User: The target is a HEPN domain-containing protein: MTLRHKIIWCRKQKNGVKLIEPNDNLSEAYLKKSNEALKVMKKIGGVSKEWSISSAYYARYNAVYSLLMKCGIESEIHDCTLAIFRFLFRQEFEEDVFEEVEAVKEQRINTQYYTDRNLNNKKYQAIVKGTPDFILKIESFIINLTKDQIEEIRKKLKKLIEK

The starting design is a 66-residue minibinder: DEIKELIKEMAKNKPFSFDVLVAMVQALDGGDTSIEDFVNDVTDILKDQGDDEALEFFEDVVKKDQ

How does it sit on the target?

Reply: It has no reliably predicted position. Every structure and effect described here comes from computation, not measurement. Each variant is built on the best design so far, called the reference, and compared with it.

User: Does predicted binding get worse or better with K4Q, S17N and L21A?

Reply: Much better, most likely. The binder now settles with Ala21, in helix 2, against target Trp51. Its loop residue Asn17 grazes the same ring, while Gln4, in helix 1, makes no lasting contact. The small alanine may make room for the tryptophan, though this variant alone cannot separate the three replacements. It becomes the reference.

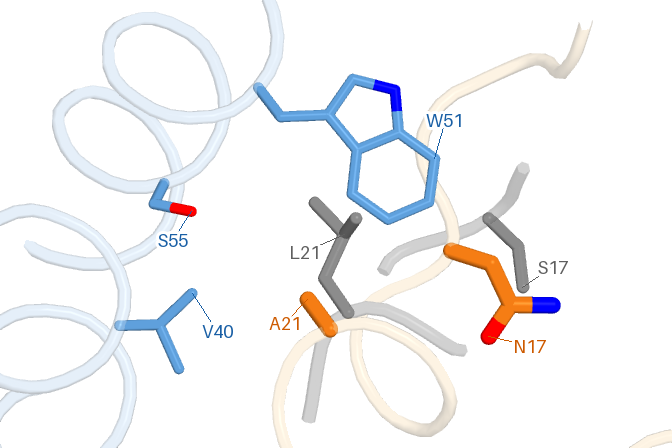
L21A and S17N near target Val40, Trp51 and Ser55, with old side chains gray, new ones orange and target residues blue. In every panel, a dashed line is a polar contact in that particular model; only those that persist from model to model count as bonds in the text.

User: Is binding lost with the reversal A21L?

Reply: Yes, predicted binding declines sharply. With leucine replacing the alanine that rests on target Trp51, the binder no longer has a dependable position. This isolates position 21 and suggests that leucine is too bulky there. Ala21 stays.

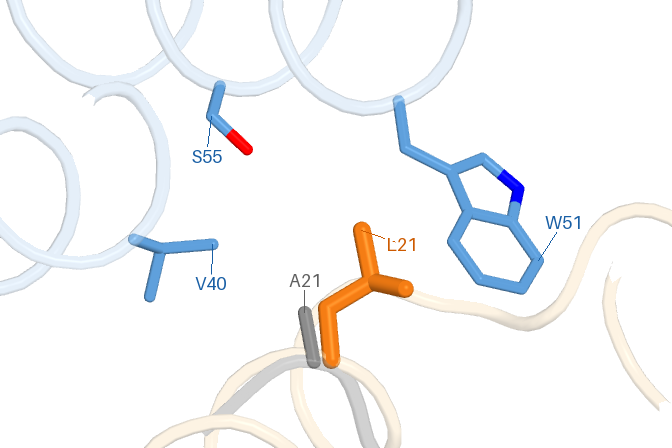
A21L beside target Val40, Trp51 and Ser55.

User: Would the K14F variant be a stronger or a weaker candidate for binding?

Reply: Stronger, the prediction suggests. Lys14, in the binder's loop, only brushes target Trp51, whereas Phe14 lies against it. An aromatic ring probably suits the tryptophan's broad face better than a flexible, charged chain does. Phe14 is carried forward.

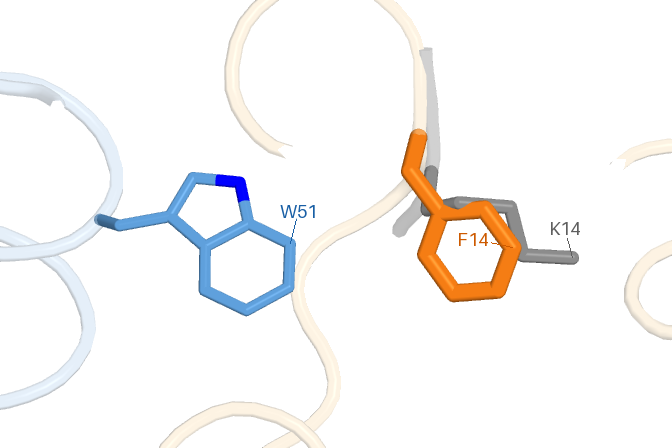
K14F beside target Trp51.

User: Does binding get worse or better with F16Y, N17Y and V20K?

Reply: Much worse, by prediction. In the reference, loop residue Phe16 rests on target Trp51 and Ser54, while binder Asn17 skims that tryptophan and Val20, in helix 2, presses against it. The variant cannot be placed reliably. Added bulk and charge around the ring may be responsible, and none of these replacements is kept.

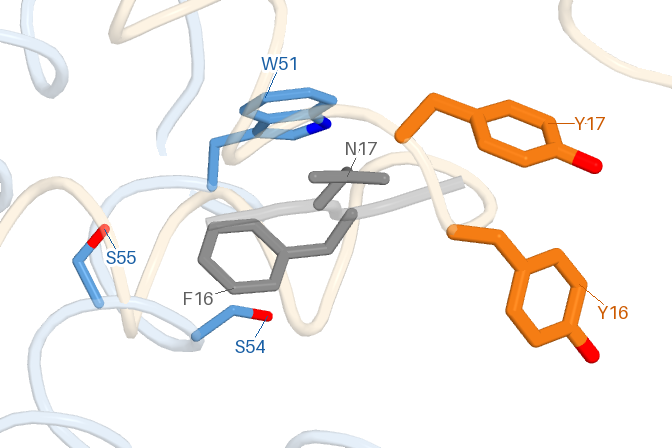
F16Y and N17Y laid onto the earlier design's pose, near target Trp51, Ser54 and Ser55.

User: Is binding lost with F18Y, V25Y and D29W, all in helix 2?

Reply: Yes, it is expected to decline. Unlike Phe18, Tyr18 hydrogen-bonds to target Glu36 and the Ala37 backbone, but it loses target Val40. Tyr25 adds target Lys39 to the valine's contacts. Trp29 only grazes target Lys43, giving up Asp29's salt bridge. The losses may outweigh the new contacts, and the reference stands.

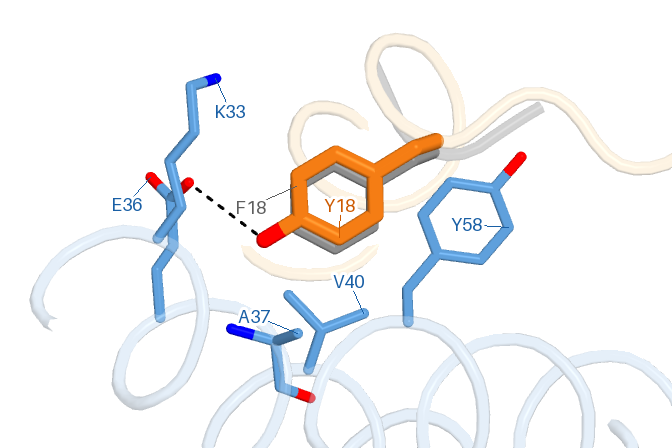
F18Y among target Lys33, Glu36, Ala37, Val40 and Tyr58.

User: Would A11T, F14S and F16V make a stronger or a weaker candidate?

Reply: Far weaker, as modelled. All three original residues lie against target Trp51, and Ala11, in helix 1, also hydrogen-bonds to it through its backbone. The variant finds no clear position, plausibly because two aromatic rings disappear from around the tryptophan, although the branched threonine could also interfere. It is set aside.

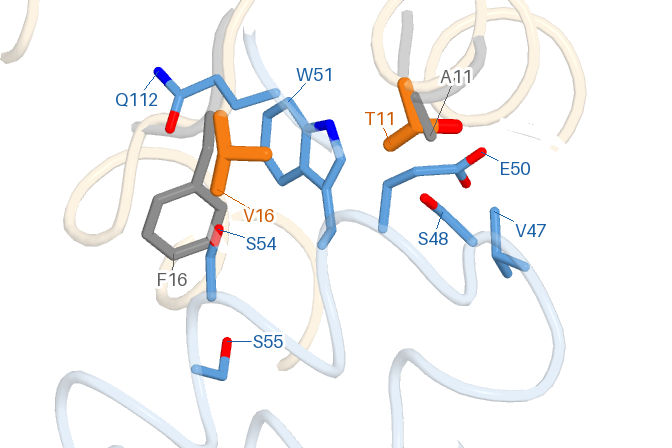
F16V and A11T near target residues including Val47, Trp51 and Ser54.

User: Does binding get worse or better with D32A?

Reply: Worse, according to the prediction. Neither side chain at this loop position contacts the target steadily. Elsewhere, binder Ala11 loses its hydrogen bond to target Trp51 and Phe14 comes off that ring, while Ile7 gains target Ile44. The local contacts do not explain this shift. The reference is unchanged.

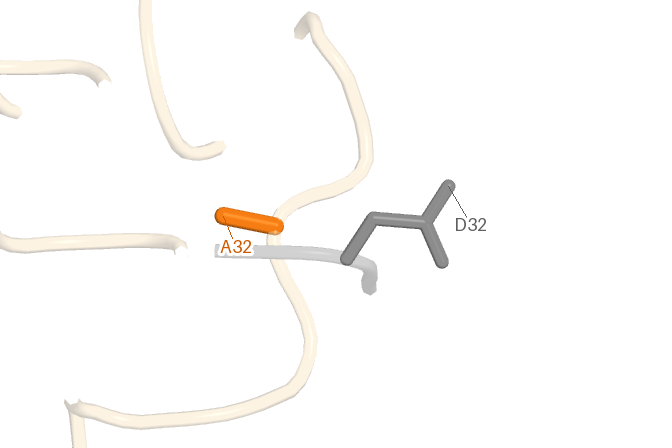
D32A, with no target residue close enough to draw.

User: Is binding lost with N13E, A21V and L28M?

Reply: Yes, computed binding declines. Position 13 has no lasting contact either way, and Met28 rests on target Val47, which Leu28 only skims. Val21 reaches target Val40 and Ile44 as well as Trp51, but that tryptophan loses binder Val20 and the Ala11 hydrogen bond. Valine may wedge the surfaces apart, though it is not isolated here. Nothing carries forward.

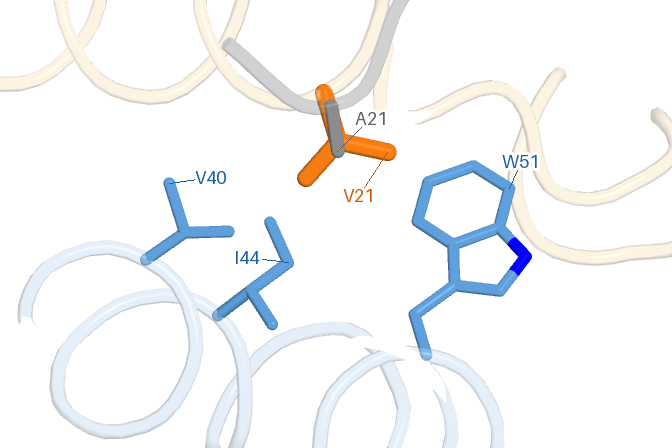
A21V among target Val40, Ile44 and Trp51.

User: Would E5D, E56K and V61M make a stronger or a weaker candidate?

Reply: Stronger, it seems from the prediction. Position 5 is in helix 1, and positions 56 and 61 are in helix 4. None touches the target consistently before or after, so contacts leave the gain unexplained. All three replacements enter the reference.

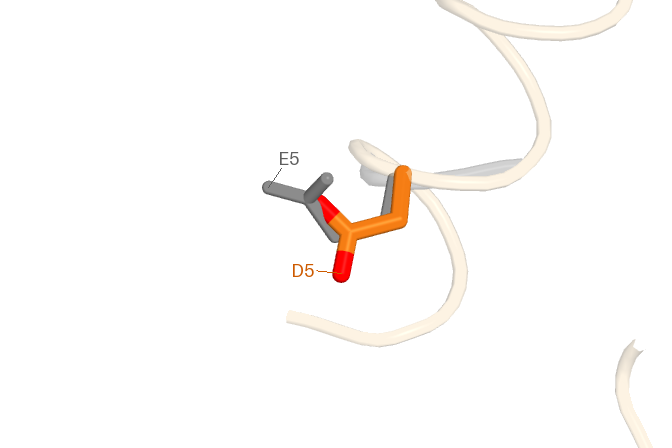
E5D, with no target residue near enough to show.

User: Does binding get worse or better with A11Q, P15M and M24W?

Reply: Much worse, as computed. Gln11 hydrogen-bonds to target Ser48 but lacks alanine's backbone bond to Trp51. In the loop, Met15 brushes that tryptophan just as proline does. In helix 2, Trp24 keeps methionine's contact with target Ile44 but exchanges Trp51 for Lys43 and Val47. Binder Phe14 also leaves the target tryptophan, suggesting that added bulk loosens the fit around it. The reference stays.

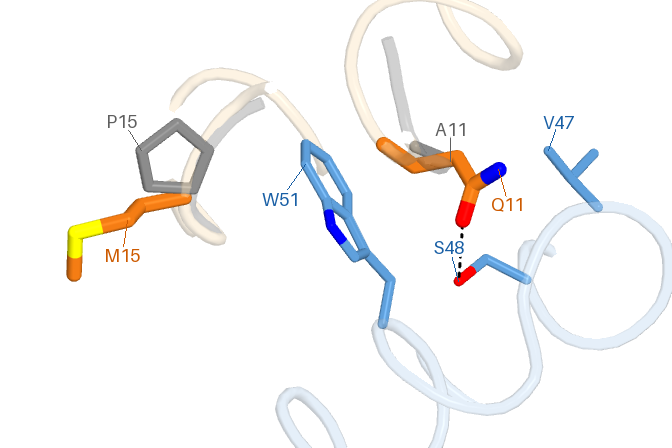
A11Q and P15M near target Val47, Ser48 and Trp51.

User: Is binding lost with A11M, F16W and V22L?

Reply: Yes, predicted binding falls steeply. Ala11 and Phe16 sit against target Trp51 in the reference, and Val22, in helix 2, meets target Glu36. Enlarging all three leaves the binder's position uncertain, perhaps through crowding. The variant is dropped.

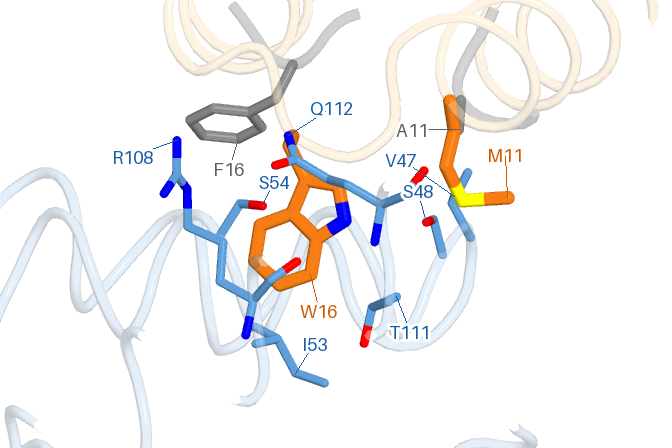
F16W and A11M laid onto the earlier design's pose, near target residues including Val47, Ser48 and Ser54.

User: Would I7E, F16W and D29K make a stronger or a weaker candidate?

Reply: Far weaker, the prediction suggests, and no dependable arrangement emerges. Glu7 puts a charge where Ile7, in helix 1, meets nonpolar target Val47. Trp16 adds bulk beside target Trp51, and Lys29 replaces the salt-bridge partner of target Lys43 with a like charge. Any of these could hurt, and none is kept.

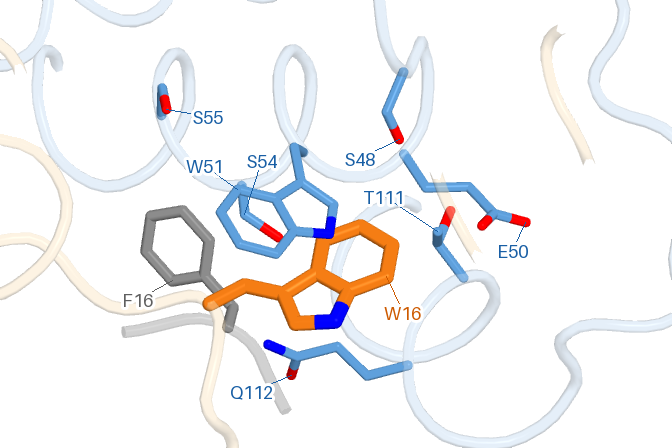
F16W near target residues including Glu50, Trp51, Ser54 and Ser55.

User: Does binding get worse or better with A21V alone?

Reply: Much worse, by prediction. Valine again adds target Val40 and Ile44 to alanine's contact with Trp51, and again that tryptophan loses binder Val20 and the Ala11 hydrogen bond. Together with the leucine result, this suggests a space that tolerates little bulk. Ala21 remains.

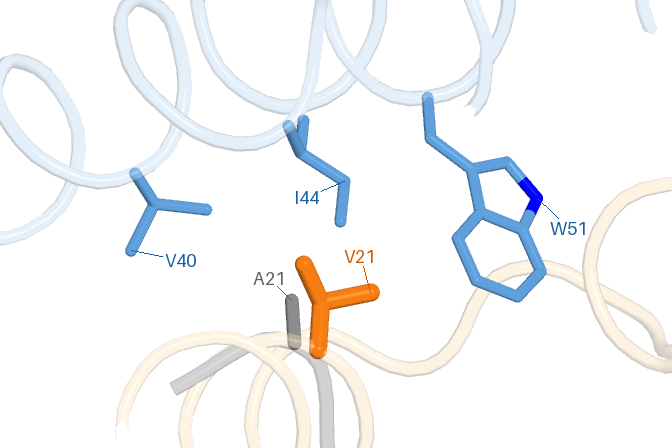
A21V beside target Val40, Ile44 and Trp51.

User: Is binding lost with I7K, F18Y and D29V?

Reply: Yes, modelled binding drops greatly, and the binder has no settled position. Lys7 brings charge to the nonpolar contact with target Val47, and Val29 cannot form a salt bridge with target Lys43. Tyr18 adds a hydroxyl where phenylalanine nestles among target Glu36, Ala37, Val40 and Tyr58. Their separate effects are unknown, and the reference holds.

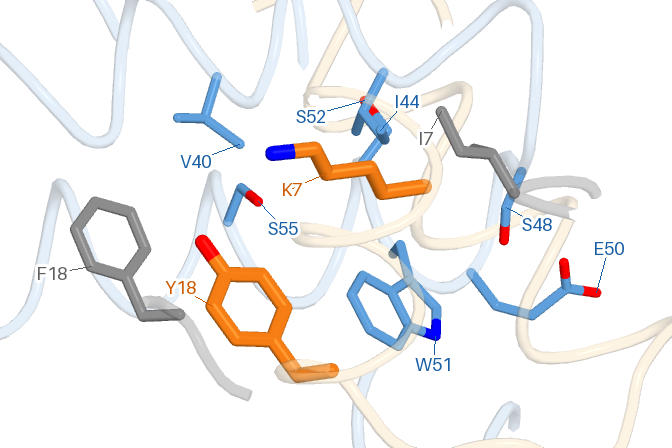
F18Y and I7K laid onto the earlier design's pose, near target residues including Val40, Ile44 and Trp51.

User: Would A11F, F18W and D29Q make a stronger or a weaker candidate?

Reply: Far weaker, as predicted, with no trustworthy placement. Larger rings may not fit where Ala11 meets target Trp51 and Phe18 meets target Ala37 and Tyr58. Neutral Gln29 also removes the charge pairing with target Lys43. These replacements are discarded.

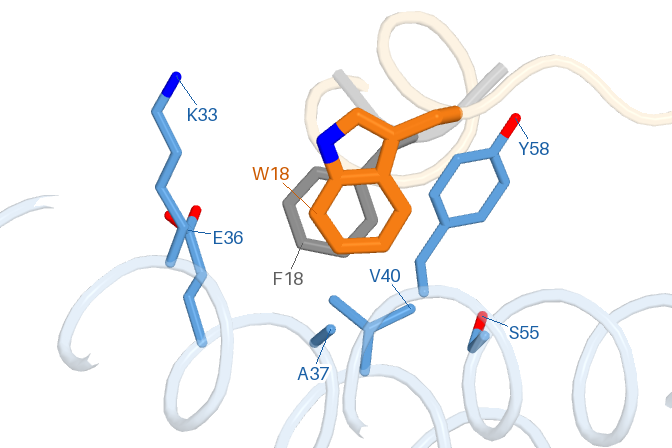
F18W near target residues including Glu36, Ala37, Val40 and Tyr58.

User: Does binding get worse or better with F16Y alone?

Reply: Much worse, the prediction indicates. Phe16 lies on target Trp51 and Ser54, whereas Tyr16 moves to target Glu50. Binder Phe14 trades its packing on the tryptophan for a backbone hydrogen bond, and Ala11 loses its own bond. The only chemical difference is a hydroxyl, which probably lacks room or a polar partner where phenylalanine sits. Phe16 stays.

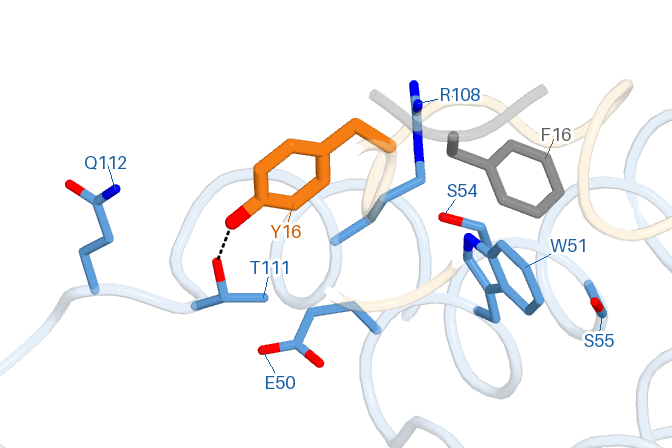
F16Y near target residues including Glu50, Trp51, Ser54 and Ser55.

User: Is binding lost with D32A, V39I and F57K?

Reply: No, it is predicted to improve, and all three are kept. These binder positions, in a loop, helix 3 and helix 4 respectively, have no lasting target contact before or after. Elsewhere, Ile7 gains target Trp51, and Phe16 takes over target Val40 from Phe18. The backbone bond to the tryptophan passes from Ala11 to Phe14, which stops packing on it. Since D32A alone fares worse on an earlier reference, context seems to matter, but the cause is unclear.

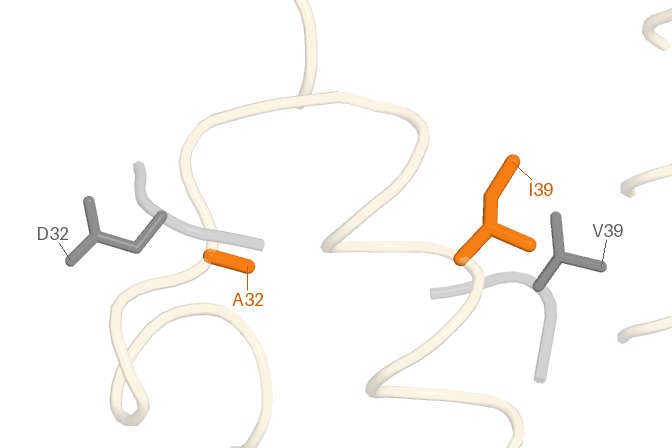
D32A and V39I, with no target residue close enough to draw.

User: Which design is best overall?

Reply: That last variant, which is predicted to bind far better than the start and has a confidently modelled interface: DEIQDLIKEMAKNFPFNFDVAVAMVQALDGGATSIEDFINDVTDILKDQGDDEALKKFEDMVKKDQ

It carries K4Q, E5D, K14F, S17N, L21A, D32A, V39I, E56K, F57K and V61M.

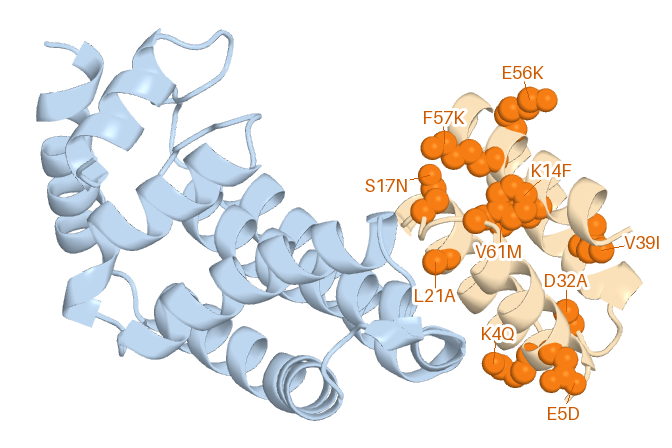
The final complex, with the target pale blue, the binder pale orange and side chains that differ from the start as orange spheres.

User: What does this target want from a binder?

Reply: The predictions favor a close, nonpolar fit around target Trp51, supplied by binder Ile7, Ala11, Phe16 and Met24, with a backbone hydrogen bond from Phe14. Single replacements give the clearest guidance: alanine over valine or leucine at position 21, phenylalanine over tyrosine at 16, and phenylalanine over lysine at 14.

Along helix 2, the favored design sets aromatic Phe18 against target Ala37 and Tyr58, small Ala21 against target Val40, and nonpolar Val25 against target Val40 and Ile44. Acidic Asp29 pairs with target Lys39 and Lys43.

The predictions argue against extra bulk at binder position 21 or a hydroxyl on the ring at 16. Less firmly, because those replacements come only in groups, they disfavor enlarging positions 11, 18 and 24, charging position 7, or removing the acid at 29. Above all, they favor preserving the fit around target Trp51 over adding contacts that disturb it.